A nanobody against a HIT domain-containing protein from Glaciecola

The starting design is a nanobody (VHH) of 116 residues that meets its target, a HIT domain-containing protein from Glaciecola, mainly through CDR2. All structures and outcomes described here are computed predictions, untested by experiment.

Target sequence: MKFELDQRLQNDSFFVYKLPLSQVRLINDRQFIWCVLIPEINNITEIIELNEAQQAALWQESAMLSRALQKGFYPDKLNVAAIGNIVSQLHVHHLCRFKVDIAWPAPVWGRQPMVGYEENKHGMLSEKISKLLKEQQSL

Starting nanobody: EVQLVESGGGLVQAGGSLRLFCAASGFPVEDYQMAWLRQAPGKRREWVALIIDEEVKMYADSVKDRFTISRDNAKNTVSLQMNSLKPEDTAIYFCARILGRGRLLWGQGTQVTVSS

Predicted structure:
């Protein structure tokens, strides 16, 4: 059965890279370097609904994405969270936080409206993240 | 051989505008995160603006919507457009290259003085 991405996630993000279990997408909010990790399994809303092997794969892929973001952007902190109150399909936020970012030190969820990338201007950033993830897979 | 040289500072009246420039040599600015910081007399150096990508820029709350960081990759420069200047914007402004883990490569700075 083909994985079907939630339409809100699809509309609010750009595809970046496919890992063995999950796809990585860039959230359309240029105020942050903000990715989501989405296990490609239908009808999953919580991490505990994954089997043991899938949970292990998710954490390994989260570590790969976290290392890629750290190497590429030197954030002051990474924030990693599964929320899902609006979009229930399981997606795990991974975002770079900087002491100068608009929301510091608060969490970003529910704070201010998204500010989208200009038309087709996310491409260089998406490519950089994709390259960094490809490097992590080769380790 | 890696250097950052700021220019464009000066005296300006409150409400005015000024554009600072940072000429980089020894590296292409497009490959690095670049920043502007400032230091007012008797105060600690503070972040003003950070450019991570052409689309991803961050600003201190005190300058948001008044200042714009940008870079010109062909000229290998970083600039700071400063509008609606206030006396509290008076400071030495420094261009910096981010090295990671809180480390920065600095320029010599350029003085901005905003009179009331």
């Amino acid at each position: 059965m083909k994985f079907e991405l939630d339409q809100r996630l699809q509309n609010d993000s750009f595809f970046v890279y496919k890992l063995p279990l999950s796809q990585v997408r860039l959230i359309n909010d240029r105020q942050f370097i903000w990715c989501v990790l989405i296990p490609e399994i239908n009808n999953i809303t919580e991490i505990i609904e994954l089997n043991e092997a899938q949970q292990a794969a998710l954490w390994q892929e989260s570590a790969m994405l976290s290392r890629a973001l750290q190497k590429g952007f030197y954030p002051d902190k990474l924030n990693v969270a599964a929320i899902g109150n609006i979009v229930s399909q399981l997606h795990v936020h991974h975002l770079c936080r900087f002491k100068v970012d608009i929301a510091w030190p608060a969490p970003v969820w529910g704070r201010q409206p998204m500010v989208g990338y200009e038309e087709n201007k996310h491409g260089m950033l998406s490519e950089k993240i994709s390259k960094l993830l490809k490097e992590q897979q080769s380790l | 051989e890696v250097q950052l040289v700021e220019s464009g500072g000066g005296l300006v009246q409150a409400g005015g505008s000024l554009r600072l420039f940072c000429a980089a040599s020894g590296f292409p600015v497009e490959d690095y995160q670049m920043a502007w910081l400032r230091q007012a007399p008797g105060k600690r150096r503070e972040w003003v603006a950070l450019i991570i990508d052409e689309e991803v820029k961050m600003y201190a709350d005190s300058v948001k919507d008044r200042f714009t960081i940008s870079r010109d990759n062909a000229k290998n420069t970083v600039s700071l457009q400063m509008n609606s200047l206030k006396p509290e914007d008076t400071a030495i402004y420094f261009c910096a290259r981010i090295l990671g883990r809180g480390r920065l490569l600095w320029g010599q700075g350029t003085q901005v003085t905003v009179s009331s």

Numbering runs sequentially along each chain and follows no antibody scheme. The binder's framework residue W47 and its CDR2 residues L50, I52, V56 and M58 cover a largely hydrophobic surface formed by target I33, F73, F98, V100 and Y117. Beside this patch, binder E55 forms a salt bridge with target R30 and a hydrogen bond to the backbone of target E118. From CDR1, Q33 lies against target F73 and hydrogen bonds to its backbone. Each candidate is made from, and compared with, the best design so far, called the template.

The first candidate carries G102N and L104F in CDR3, and by the model it is more likely to bind than the starting design. Neither position has a lasting contact with the target before or after, so contacts do not explain the gain. An effect on loop shape is possible, since asparagine allows less backbone freedom than glycine, but neither substitution can be credited alone. Both enter the template.

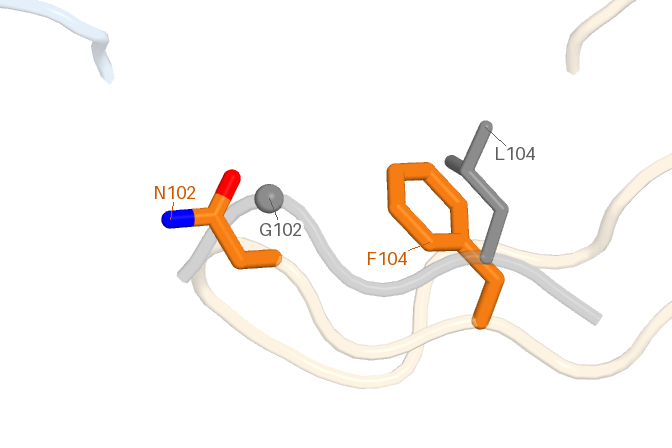
Binder substitutions G102N and L104F, with old side chains gray and new ones orange; target residues, blue in close-ups, are too distant to appear here. Here and below, any dashes link polar atoms that lie close in one sampled model; the discussion ignores those that don't recur across predictions.

E55L with R101S gives a candidate that the model finds far less likely to bind. It cannot be placed reliably on the target. In the template, binder E55 lies among target R30, Y117, E118 and K121, while R101 in CDR3 only grazes target Y74 and P75. Leucine can supply neither the salt bridge nor the side-chain hydrogen bond of glutamate, a plausible cause of the loss, although the serine may contribute.

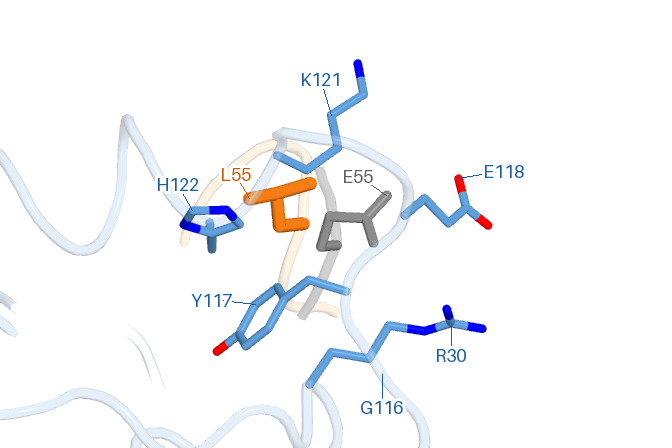
Binder E55L among target R30, Y117, E118 and K121.

Combining P28T in CDR1 with F104L in CDR3 lowers the modelled likelihood of binding. Neither site engages the target steadily in either design, so the interface offers no explanation. The pair removes a proline's backbone restraint and reverses one of the earlier substitutions, and either change could matter. The template keeps P28 and F104.

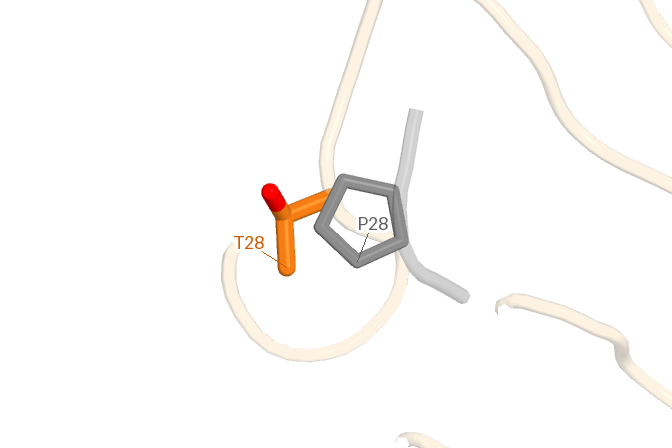
Binder P28T, with no target residue near enough to draw.

With M58V and G100S, binding becomes much less likely by the model, and no dependable arrangement of the complex emerges. Binder M58 normally stretches across target F98, V100 and D101, whereas binder G100 just brushes target Y74. Methionine is long and flexible enough to follow an uneven surface, and the short, branched valine probably cannot span the same residues. The serine's share in the result is unknown.

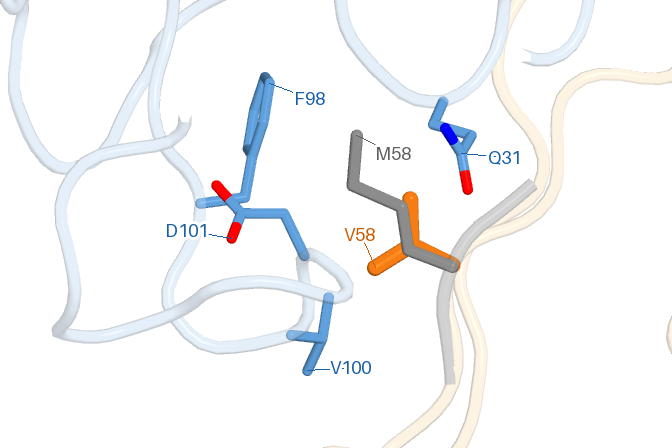
Binder M58V, laid onto the template's pose, near target Q31, F98, V100 and D101.

The next candidate pairs V56T with M58V and is also predicted to be far less likely to bind. Again its position on the target is uncertain. Threonine keeps the shape of binder V56 but brings a hydroxyl to a site that rests against the nonpolar target I33, while position 58 loses reach as before. Two large losses sharing M58V cast suspicion on that substitution, though neither isolates it.

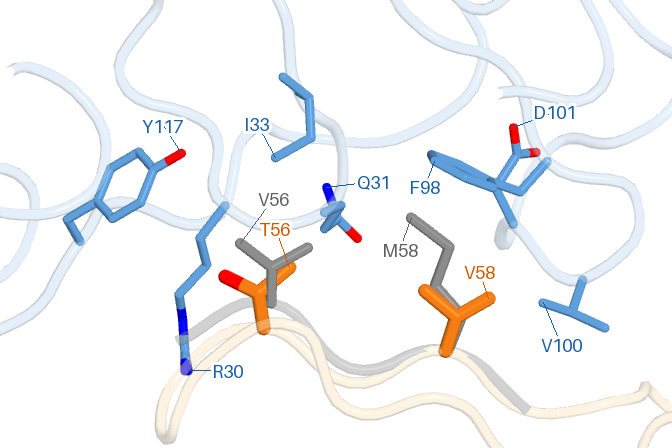
Binder V56T and M58V, laid onto the template's pose, with target residues including I33, F98, V100 and Y117.

G100P, made alone in CDR3, leaves the nanobody less likely to bind in the model. The proline sits against target Y74 more fully than the glycine did, so added contact does not by itself improve a design. Glycine may permit a backbone conformation that the proline ring forbids, and it stays in the template.

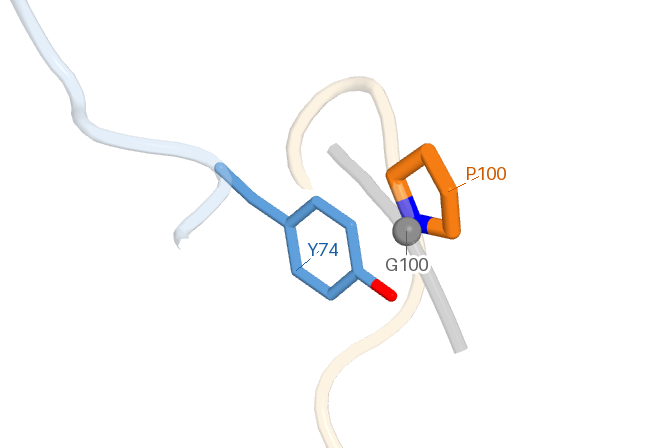
Binder G100P beside target Y74.

Q33I and V56I together bring a large fall in the predicted likelihood of binding. The isoleucine at binder position 33 still touches target F73 but gives up the hydrogen bond to its backbone and gains no new partner. At binder position 56, the larger side chain reaches target R30 as well as target I33. Next door, binder E55 loses its hydrogen bond to the backbone of target E118. The extra bulk may disturb this polar site, but the two substitutions cannot be separated.

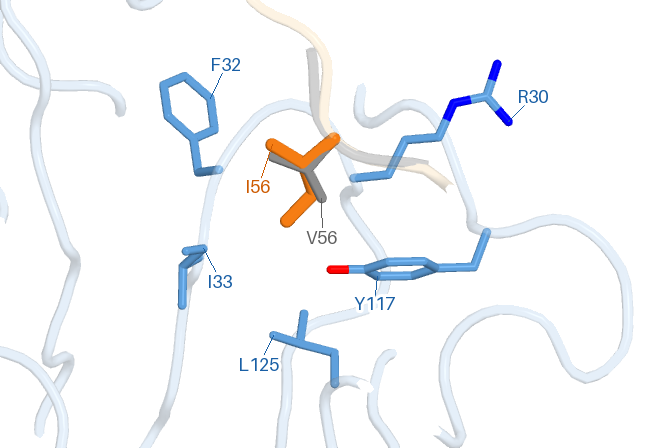
Binder V56I with target R30, F32, I33, Y117 and L125.

The model rates L99Y, a single substitution in CDR3, as less likely to bind than the template. Leucine and tyrosine alike make only glancing contact with target Y74. The aromatic ring finds nothing new to engage, and the contacts leave the decline unexplained.

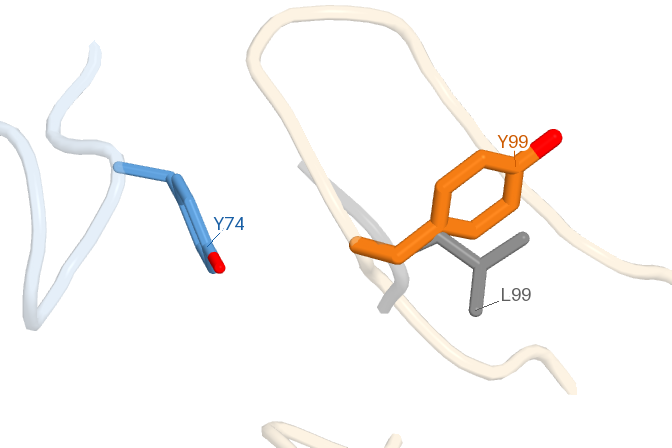
Binder L99Y near target Y74.

A candidate bearing Y59F and R101N is far less likely to bind, according to the model. Binder position 59 loses its hydroxyl but keeps a faint contact with target V100. At binder position 101, the shorter, neutral asparagine gives up arginine's light touch on target Y74 and P75. Withdrawal from that edge may matter, but these small changes in contact do not readily account for so large a loss.

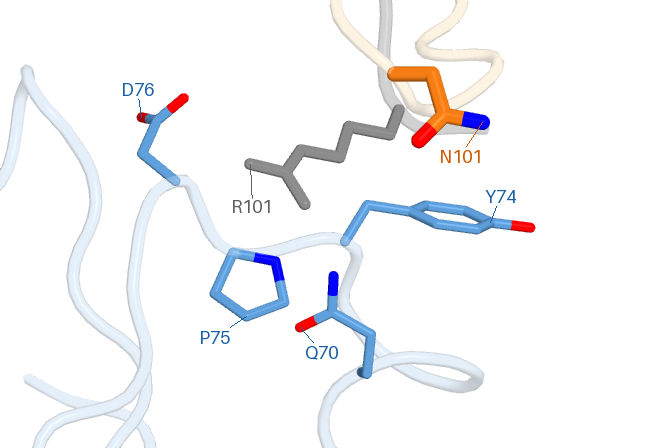
Binder R101N with target Q70, Y74, P75 and D76.

I98V with R101V leaves the modelled likelihood of binding about the same. Binder position 98, shortened by one carbon, loosens its contact with target Y74, while the valine at binder position 101 settles against that ring. Binder E55 also comes close to the like charge of target E118. The gains and losses may offset one another, and the result suggests that position 101 does not require a positive charge. Neither substitution is carried forward.

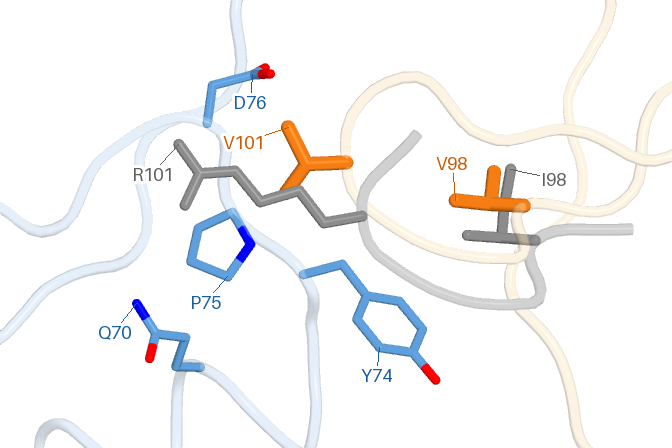
Binder I98V and R101V with target Q70, Y74, P75 and D76.

E55V on its own makes binding far less likely by the model. The valine still touches target R30, Y117 and K121, but the salt bridge to R30 is gone, as are the contact with target E118 and the hydrogen bond to its backbone. Here the loss belongs to a single position. Since the leucine candidate also fares badly, the likely lesson is that nonpolar contact cannot replace a carboxylate placed between the target's arginine and backbone.

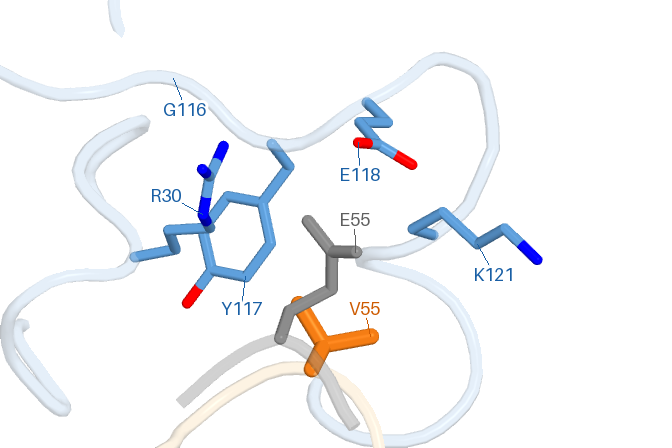
Binder E55V among target R30, Y117, E118 and K121.

When Q33W is joined with Y59V, the predicted chance of binding drops steeply, and the model settles on no clear docking. Tryptophan is much bulkier than the glutamine that fits against target F73, and there may be too little room for it. Binder Y59 has only marginal contact with target V100 in the template, but its replacement cannot be ruled out as a cause.

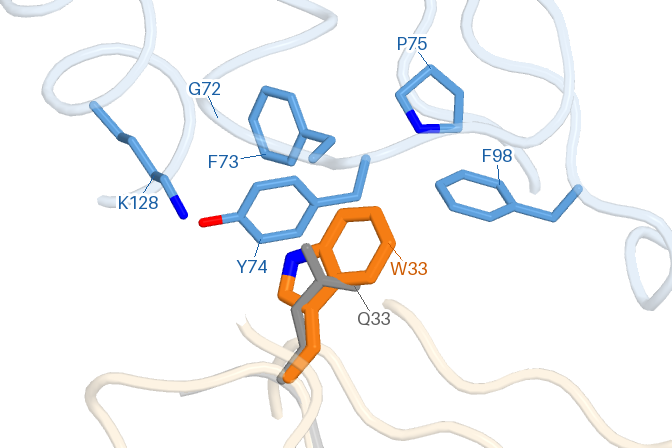
Binder Q33W, laid onto the template's pose, with target residues including F73, Y74, F98 and K128.

The single substitution V56E is, by the model, much less likely to bind. No trustworthy placement is found, so the explanation rests on the template, where binder V56 lies against target I33. Burying a carboxylate there would mean stripping away its water for a hydrocarbon partner, a cost that the nearby target R30 apparently does not repay.

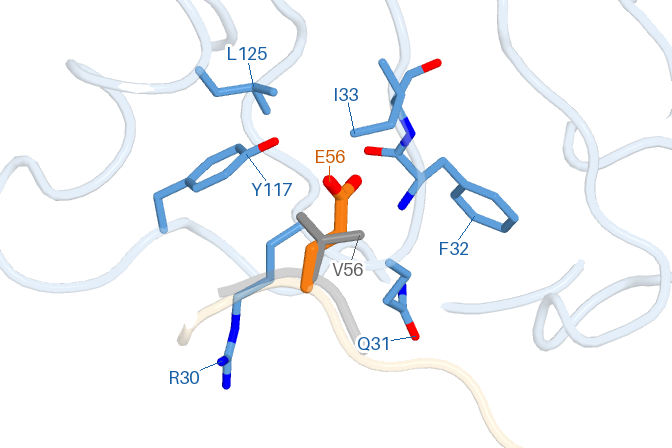
Binder V56E, laid onto the template's pose, near target R30, I33, Y117 and L125.

Q33P together with Y59L raises the modelled likelihood of binding. Proline cannot donate glutamine's hydrogen bond to target F73, but it lies against both F73 and Y74, and the neighbouring binder Y32 now also meets target Y74. Binder L59, like the tyrosine before it, only skims target V100. Wider contact between CDR1 and the two aromatic residues may outweigh the lost bond, a compensation that isoleucine at position 33 does not provide. The leucine's part is not tested separately, and both substitutions pass into the template.

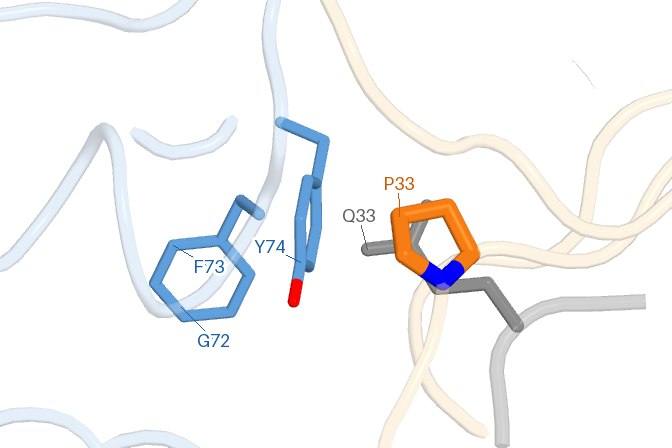
Binder Q33P with target G72, F73 and Y74.

I98P, near the base of CDR3, yields a candidate far more likely to bind in the model's estimate. Isoleucine in this template has only slight contact with target Y74, and proline has the same, so direct contact does not explain the gain. Proline may instead hold the start of the loop in a favourable shape. Any such benefit depends on position, since proline at binder position 100 has the opposite outcome. This candidate becomes the template.

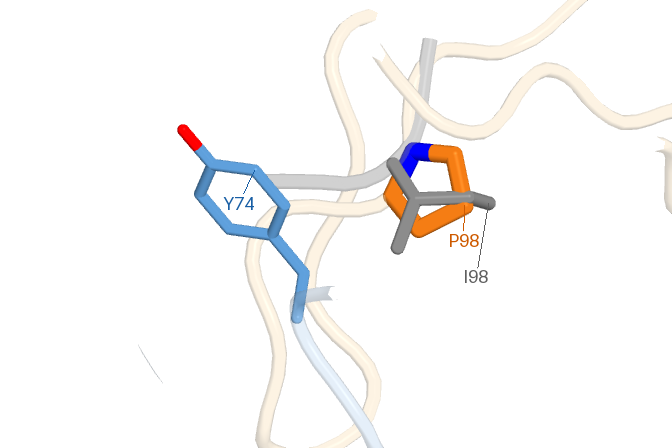
Binder I98P near target Y74.

The best design overall carries Q33P, Y59L, I98P, G102N and L104F, and is predicted to be far more likely to bind than the starting nanobody.

Final nanobody: EVQLVESGGGLVQAGGSLRLFCAASGFPVEDYPMAWLRQAPGKRREWVALIIDEEVKMLADSVKDRFTISRDNAKNTVSLQMNSLKPEDTAIYFCARPLGRNRFLWGQGTQVTVSS

Its interface is modelled with confidence. The original hydrophobic core remains, and binder E55 keeps its salt bridge and hydrogen bond despite the nearby negative charge of target E118. In CDR1, Y32 and P33 both meet target Y74, and D31 makes a backbone hydrogen bond with target K128.

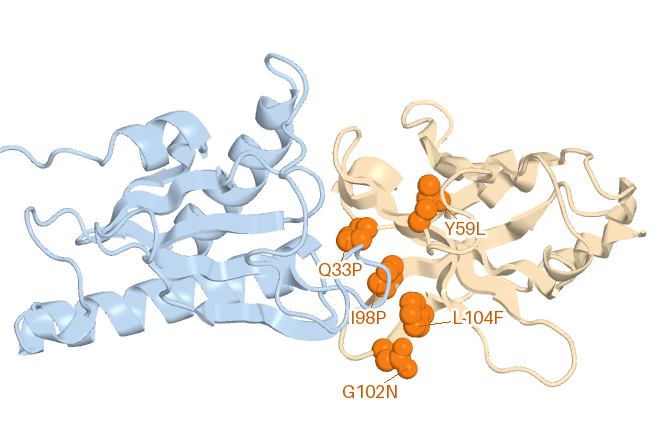
The whole final complex, with the target pale blue, the binder pale orange and side chains that differ from the start as orange spheres.

Against this target, the predictions favor a binder that covers target I33, F73, F98 and V100 with hydrophobic side chains, here W47, L50, I52, V56 and M58. The first three are never varied, so their role is inferred from contacts alone. Binder position 56 appears to suit a small nonpolar residue and position 58 a long, flexible one, though the evidence for 58 comes from paired substitutions. Glutamate is favored at 55, facing target R30, and a compact proline at 33 accompanies broader contact with target F73 and Y74. In CDR3, the predictions favor P98, G100 and the pair N102 and F104, perhaps for loop shape, as they make little or no contact. They weigh against a nonpolar residue at 55, a negative charge at 56, tyrosine at 99 and proline at 100, and less certainly against a short side chain at 58 or a bulky one at 33.